A histidine near the C terminus of this Pseudomonadota lysozyme stands out at the binding site, a polar ring beside a helical surface of alanine, valine and leucine. The binder is a nanobody. Nothing here was measured: both the structures and the effects on binding are computed predictions.

Target sequence: MDWPINQAGVELLKQWEGCRLTAYQDIVGVWTIGWGRTTDVQEGDTCTQEQADEWLREELVGFRDAVLKACTKPPTPNELSALTVFAYNVGVRAMTQSTALRRHNNGDPEGCIEAMKWFNMAGGRVVKGLIARRHAEAVLYQA

Starting nanobody: DVQLQASGGGSVQAGGSLRLSCVASQNISNFWVLGWYRQVPGSQRERVALILVNIEFYAGSVEGRFTISRDNAKNSIYLQMNNLKPEDSAVYYCRADRDKVYWGQGTQVTVSS

In silico complex, binder last:
Amino acid sequence: MDWPINQAGVELLKQWEGCRLTAYQDIVGVWTIGWGRTTDVQEGDTCTQEQADEWLREELVGFRDAVLKACTKPPTPNELSALTVFAYNVGVRAMTQSTALRRHNNGDPEGCIEAMKWFNMAGGRVVKGLIARRHAEAVLYQA
Amino acid sequence: DVQLQASGGGSVQAGGSLRLSCVASQNISNFWVLGWYRQVPGSQRERVALILVNIEFYAGSVEGRFTISRDNAKNSIYLQMNNLKPEDSAVYYCRADRDKVYWGQGTQVTVSS
């Protein structure tokens, strides 16, 4: 399979995203399958691992392209992959408006990863899982 | 707290080999970063090799000569160092990341001409 980000980025994303091959409802009741697909998903739907990965690959193209467009300093493959995984979690708008992106574009990689670590909250509370995720994305960015 | 105990350093002639070991006090299967760094006096610690999840990264100066590995059953991280050069002389530190970054105490590697 031809991924739009490098293998380290794909493996990092899969570490933190769950994959389910039978449709389930998320916390707000939305039918979900695979690595988080919600389009045309109904109760009882199933997929193979290969189909789930292809859906993820297709979705990641859009995220990677948005990150590349926002980067005025050309990212290395590791930087691109880390920023794409970051954007997948926090959203493209949040990433493109972030201090992290501005610092990347100004040639400040240490400042970039520090600003990425500020994204550690859900529902107004610091989440330990997001702290760990940001740290792992920072390691990839500078790897 | 996780304790990391590095060992296996020593003196060797250029072209020789050494295998470093790092034993963790806890199960390492849940760590997402495992690695080896090195430091010469007066310099910052530099990355030699790391495993991020299941992907290995190497410093360019050691690629093809050094191999990082793990053995979850033994809670151990290894660095096989082949074709050693004098510039590889340093204190080598193992690293493991989970809730925070953990460091070993270091093991000296000295490579003579």
């Amino acid at each position: 399979m031809d991924w739009p980000i490098n293998q380290a980025g794909v493996e990092l994303l899969k570490q933190w995203e769950g994959c389910r091959l039978t449709a389930y409802q998320d916390i707000v009741g939305v039918w979900t399958i695979g690595w988080g697909r919600t389009t045309d998903v109904q109760e009882g739907d199933t997929c193979t691992q290969e189909q789930a990965d292809e859906w993820l690959r297709e979705e990641l193209v859009g995220f990677r392209d948005a990150v590349l467009k926002a980067c005025t300093k050309p990212p290395t493959p590791n930087e691109l992959s880390a920023l794409t995984v970051f954007a997948y979690n926090v959203g493209v708008r949040a990433m493109t408006q972030s201090t992290a992106l501005r610092r990347h574009n100004n040639g400040d990689p240490e400042g970039c990863i520090e600003a990425m670590k500020w994204f550690n909250m859900a529902g107004g509370r610091v989440v330990k899982g997001l702290i760990a995720r940001r740290h792992a994305e920072a390691v990839l960015y500078q790897a | 707290d996780v304790q990391l105990q590095a060992s296996g350093g020593g003196s060797v002639q250029a072209g020789g080999s050494l295998r470093l070991s790092c034993v963790a006090s806890q199960n390492i299967s849940n760590f997402w970063v495992l690695g080896w760094y090195r430091q010469v006096p007066g310099s910052q610690r530099e990355r030699v090799a790391l495993i991020l999840v299941n992907i290995e990264f190497y410093a360019g100066s050691v690629e093809g000569r050094f191999t990082i590995s793990r053995d979850n059953a033994k809670n151990s991280i290894y660095l096989q160092m082949n074709n050693l050069k004098p510039e590889d002389s340093a204190v080598y530190y193992c690293r493991a990341d989970r809730d925070k970054v953990y460091w070993g105490q270091g093991t000296q590697v000295t490579v003579s001409s």

Numbering is sequential along each chain, not an antibody scheme. The histidine is target His135, which hydrogen bonds to Asp97 in the nanobody's CDR3. CDR1 meets target Trp16 and Val139, while CDR2 spreads hydrophobic side chains over the target surface around Ala8, Leu12 and Leu140. Each candidate is made from the incumbent, the best design so far, and compared with it.

## Candidate 1

L52M is predicted to impair binding severely. Leu52 in CDR2 rests against target Leu140, and with methionine there the nanobody has no reliable placement. Both residues are hydrophobic, so the problem may be shape, methionine being longer, unbranched and more flexible. The starting design stays.

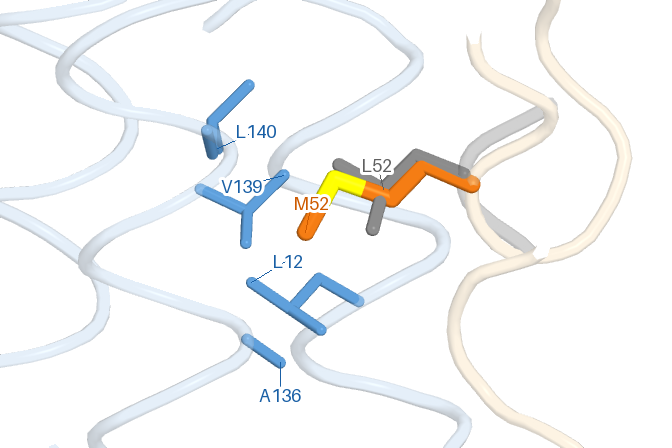
L52M, with the old side chain gray, the new one orange, and target Leu12, Ala136, Val139 and Leu140 blue. Here and below, any dashes link polar atoms that lie close in one sampled model; the text counts only contacts that most of the models share.

## Candidate 2

For L52Q+F57L, the predicted effect is strongly negative. Glutamine brings a polar amide to the contact with target Leu140, while leucine replaces the CDR2 ring lying against target Ala8 and Ala143. Either change could explain why no convincing complex emerges, and neither is kept.

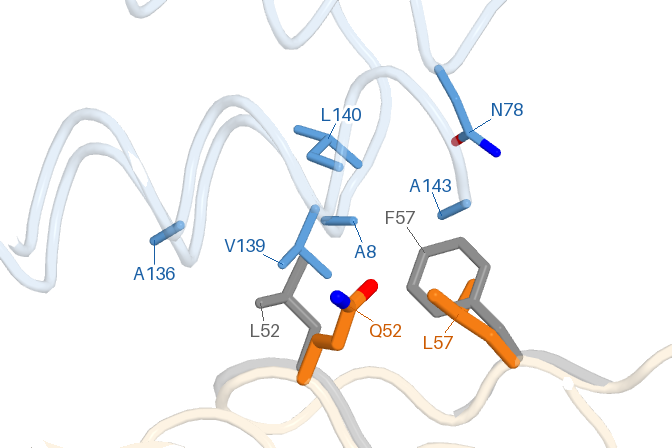
L52Q+F57L overlaid on the earlier pose, near target Ala8, Leu140 and Ala143.

## Candidate 3

L52E has a large negative predicted effect and is dropped. The binding geometry becomes uncertain, but a carboxylate in place of binder Leu52 would probably have to shed water beside target Leu140, which offers no compensating charge or side-chain hydrogen bond.

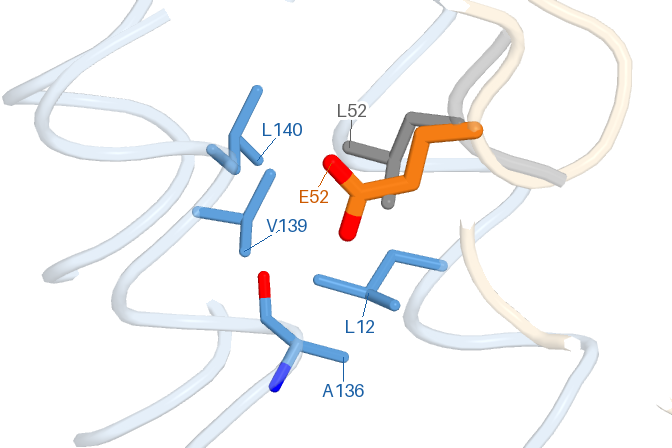
L52E on the earlier pose, with target Leu12, Val139 and Leu140.

## Candidate 4

I55L is predicted to impair binding greatly. Ile55 in CDR2 lies along target Gln7, Ala8 and Glu11, whereas the leucine version cannot be placed with confidence. The two are isomers, which suggests that the position of the branch matters. The incumbent holds.

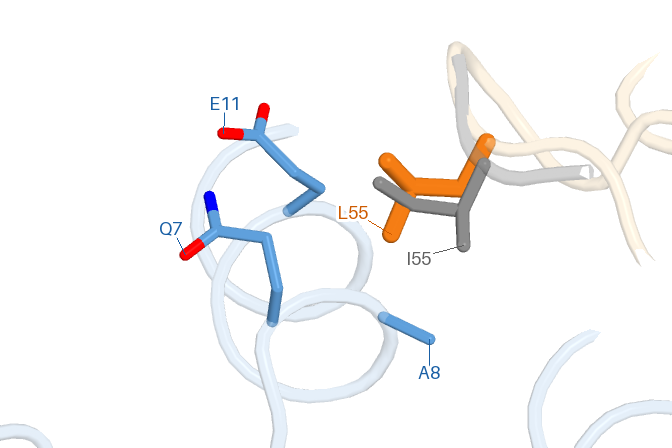
I55L beside target Gln7, Ala8 and Glu11.

## Candidate 5

With W32V+V33Y, the predicted effect is sharply negative. In CDR1, Trp32 contacts target Trp16 and Val33 contacts target Val139. The pair shrinks one side chain and enlarges its neighbour, leaving no dependable pose. Lost contact and crowding are both plausible, and the pair is discarded.

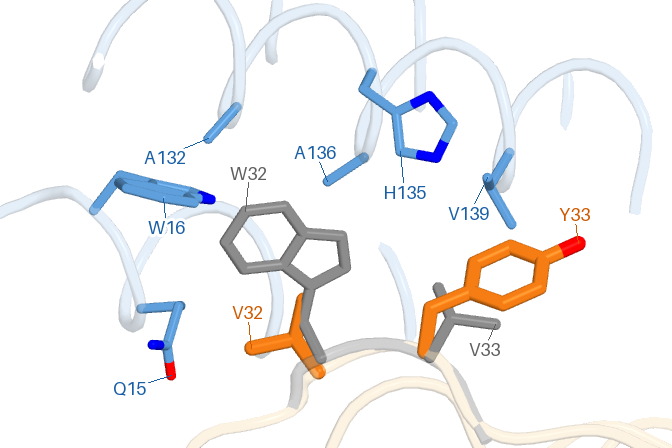
W32V+V33Y superimposed on the earlier pose, near target Trp16, His135 and Val139.

## Candidate 6

I55R+V101L is predicted to impair binding and is not kept. A long, charged arginine replaces the isoleucine against target Gln7, Ala8 and Glu11, and CDR3 Val101, which only grazes target His135, grows larger. A salt bridge to target Glu11 is conceivable, but the modelled complex is too uncertain to support one.

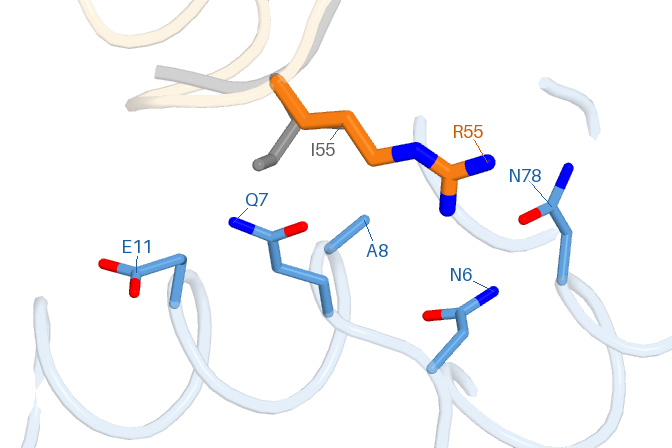
I55R on the earlier pose, beside target Gln7, Ala8 and Glu11.

## Candidate 7

The predicted effect of I55V+F57Y is negative, so the incumbent stays. Valine trims the side chain facing target Gln7, Ala8 and Glu11, and tyrosine adds a hydroxyl to the ring on target Ala8 and Ala143. The new pose is unreliable, and this candidate alone cannot separate the changes.

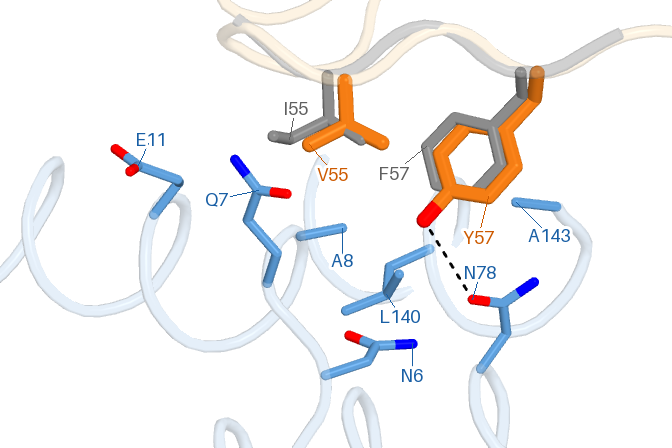
I55V+F57Y with target Gln7, Ala8, Glu11 and Ala143.

## Candidate 8

I55V alone is predicted to improve binding and joins the incumbent. Valine keeps the contacts with target Gln7 and Ala8 and gives up Glu11, while framework Arg47 gains a hydrogen bond to the backbone of target Ala143. Valine retains isoleucine's branch next to the backbone with less bulk, which may let the nanobody settle better.

This also points to F57Y as the liability in the previous candidate, perhaps because its hydroxyl suits the nonpolar surroundings poorly.

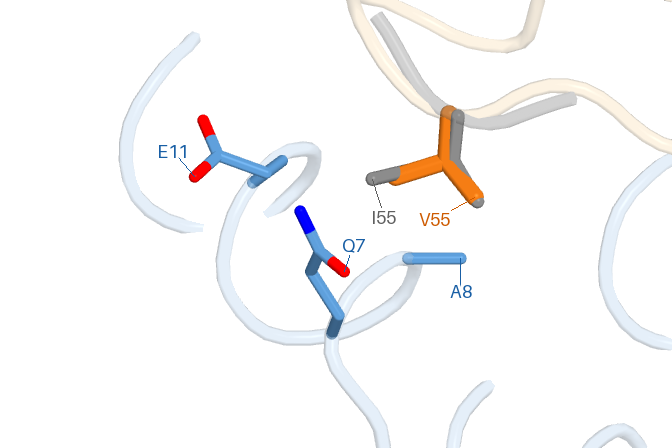
I55V next to target Gln7, Ala8 and Glu11.

## Candidate 9

F57V+V101A is predicted to impair binding badly. In the incumbent, Phe57 covers target Ala8 and Ala143, and Val101 now rests on target His135. Shrinking both presumably removes useful nonpolar surface, and no trustworthy pose remains. Neither change goes forward.

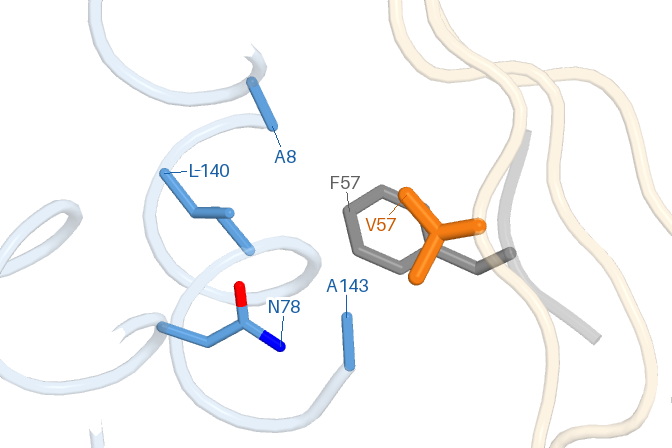
F57V near target Ala8, Asn78, Leu140 and Ala143.

## Candidate 10

For L52I, the predicted effect is strongly positive, giving a new incumbent. Where leucine met target Leu140, isoleucine reaches Ala8, Leu12, Val139 and Leu140, bridging helices from opposite ends of the target chain.

Other contacts appear too: binder Trp32 with target Arg133, binder Val53 with target Gln15, and binder Asn54 with target Glu11. Since size is unchanged, branching nearer the backbone probably fits this hydrophobic patch better and helps seat the surrounding loops.

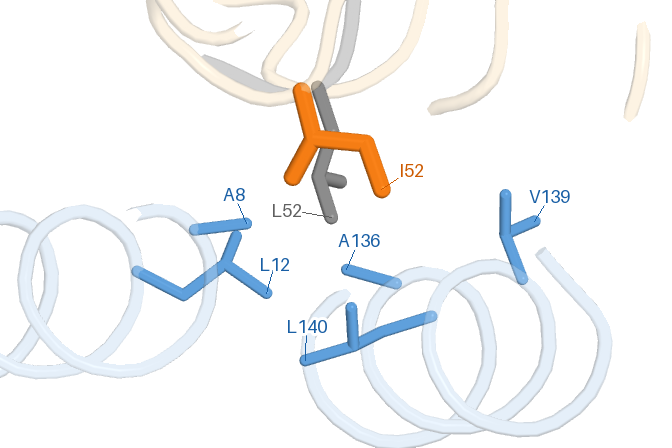
L52I among target Ala8, Leu12, Val139 and Leu140.

## Candidate 11

L50R is predicted to impair binding heavily and is set aside. Leu50 in CDR2 sits against target Val139, and with arginine the complex loses its defined arrangement. A long, charged side chain is probably a poor partner for that valine.

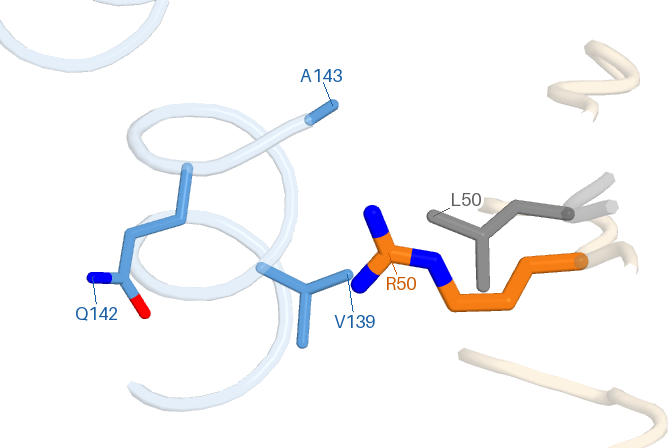
L50R beside target Val139, Gln142 and Ala143.

## Candidate 12

L50Y+I52M carries a large negative predicted effect. Tyrosine puts a bulky ring at the contact with target Val139, and methionine replaces the isoleucine bridging the target helices. No reliable pose results. Methionine was unfavourable here before, so the tyrosine's share is unknown. The incumbent is unchanged.

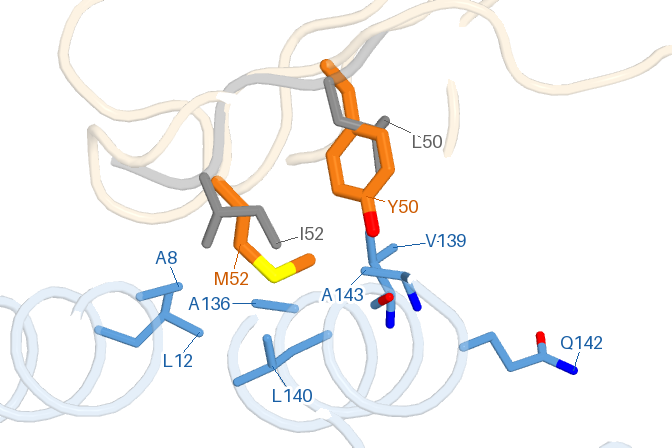
L50Y+I52M overlaid on the earlier pose, with target Leu12, Val139 and Leu140.

## Candidate 13

V53I is predicted to impair binding severely. Val53 in CDR2 nestles against target Glu11, Leu12 and Gln15, and one extra carbon leaves the nanobody's placement in doubt. The space may already be full, and valine stays.

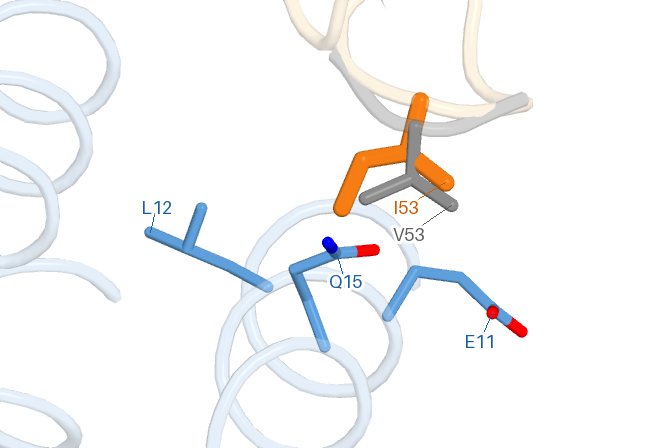
V53I against target Glu11, Leu12 and Gln15.

## Candidate 14

With I28L+N54S, the predicted effect is positive, and both changes are kept. Asn54 in CDR2 simply leaned on target Glu11, whereas serine hydrogen bonds to it through both backbone and side chain. CDR1 position 28 has no consistent target contact before or after. Serine is therefore the likelier contributor, although it is not tested alone.

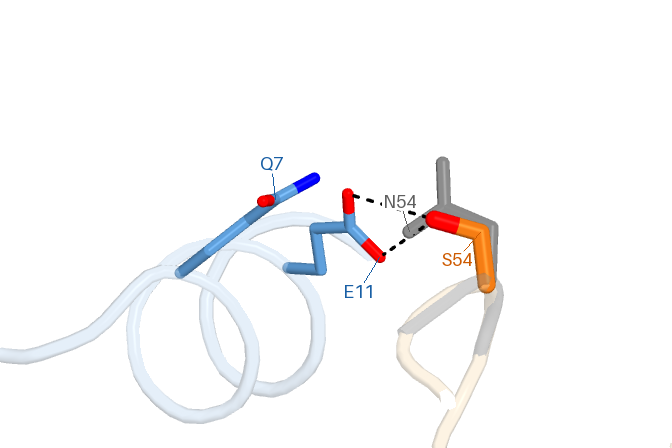
N54S with target Gln7 and Glu11.

## Candidate 15

V55G+D97N has a strongly negative predicted effect and is dropped. Glycine removes the side chain touching target Gln7 and Ala8 and may loosen CDR2. Asparagine neutralizes binder Asp97, which at this stage only brushes target Val139. Without a dependable pose, the loss cannot be assigned to either.

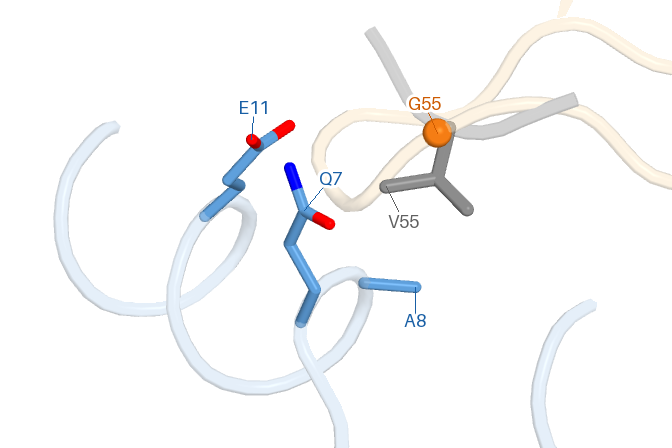
V55G on the earlier pose, near target Gln7, Ala8 and Glu11.

## Candidate 16

W32P+E56P is predicted to improve binding, and both changes enter the incumbent. Binder Trp32 touched target Gln15, Trp16, Ala132 and Arg133, while the much smaller proline meets target Leu12 and Gln15. CDR2 position 56 makes no lasting contact in either form. Elsewhere, binder Asp97 again lies against target His135 and hydrogen bonds to it.

The prolines may stiffen their loops in a suitable shape, but the contacts do not show which change is responsible.

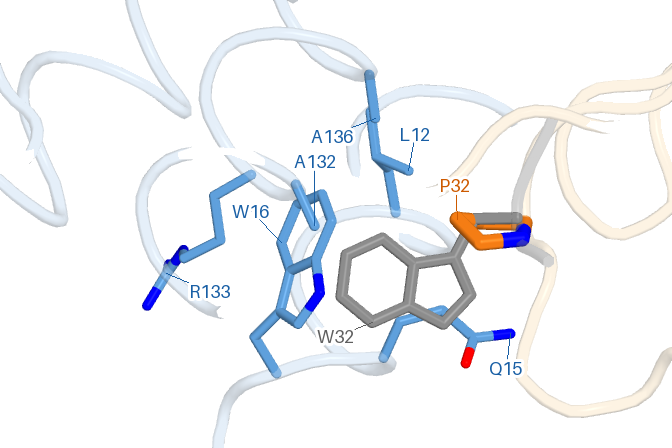
W32P with target Leu12, Gln15, Trp16, Ala132 and Arg133.

## Candidate 17

For I52Y+R95K, the predicted effect is very negative, and neither is retained. Tyrosine is probably too large for the space isoleucine fills among target Ala8, Leu12, Val139 and Leu140. CDR3 Arg95 only skims target His135, though with the pose unresolved, a cost from lysine cannot be excluded.

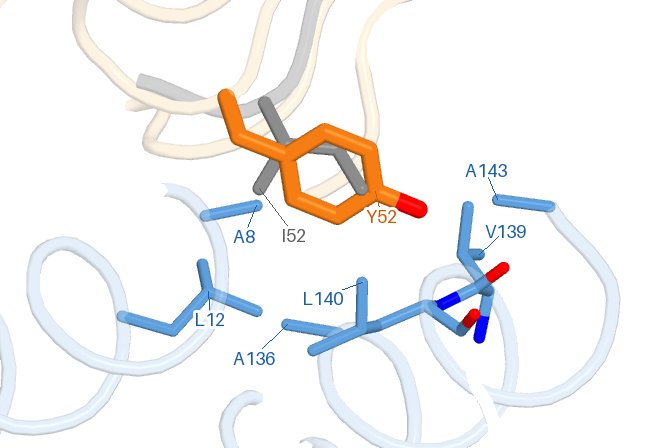
I52Y among target Ala8, Leu12, Val139 and Leu140.

## Candidate 18

I52E+D99N is predicted to impair binding greatly, so the incumbent stands. Glutamate brings charge to the hydrophobic patch around target Leu12 and Leu140, while asparagine neutralizes CDR3 Asp99, which contacts target Ile131. No credible pose emerges. The result echoes L52E, although D99N may contribute.

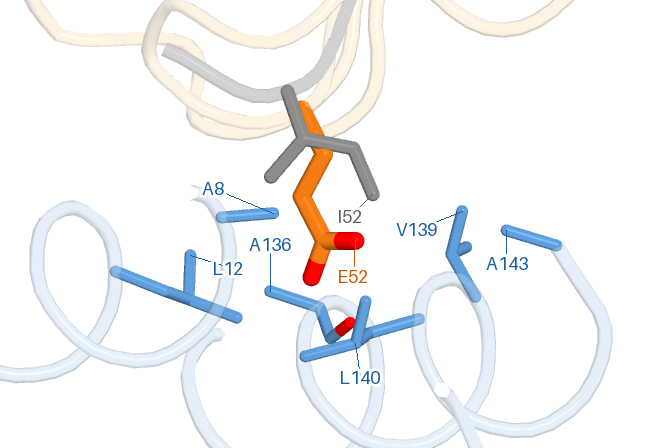
I52E superimposed on the earlier pose, with target Ala8, Leu12, Val139 and Leu140.

## The resulting design

The best design carries I28L+W32P+L52I+N54S+I55V+E56P. It has a confidently modelled interface and is predicted to bind far better than the start.

Final sequence: DVQLQASGGGSVQAGGSLRLSCVASQNLSNFPVLGWYRQVPGSQRERVALIIVSVPFYAGSVEGRFTISRDNAKNSIYLQMNNLKPEDSAVYYCRADRDKVYWGQGTQVTVSS

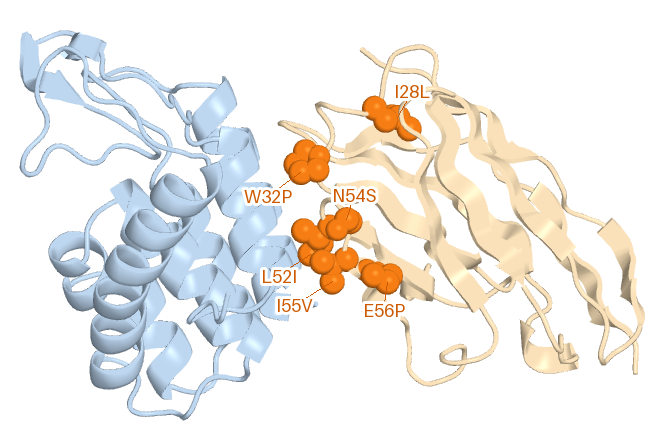
The whole final complex, with the target pale blue, the binder pale orange and side chains that differ from the start as orange spheres.

## What this target wants

The predictions favor a closely fitted, hydrophobic CDR2. At its centre is Ile52, against target Ala8, Leu12, Val139 and Leu140. Compact valines suit binder positions 53 and 55, with Leu50 on target Val139 and Phe57 over target Ala8 and Ala143. In CDR1, Val33 meets target Ala136 and Val139, and position 32 need not be aromatic, since proline serves there, at least alongside Pro56.

Around that core, the favored design places hydrogen-bonding side chains: binder Ser54 to target Glu11, binder Asp97 to target His135, and framework Arg47 to the backbone of target Gln142 and Ala143. Binder Asp99 adds a contact with target Ile131.

The predictions argue against charge at binder positions 50 and 52, methionine at 52, tyrosine at 57, and extra bulk at 53 or 55. Even conservative swaps need individual checking, because moving or adding a single methyl group in this loop can shift predicted binding a long way.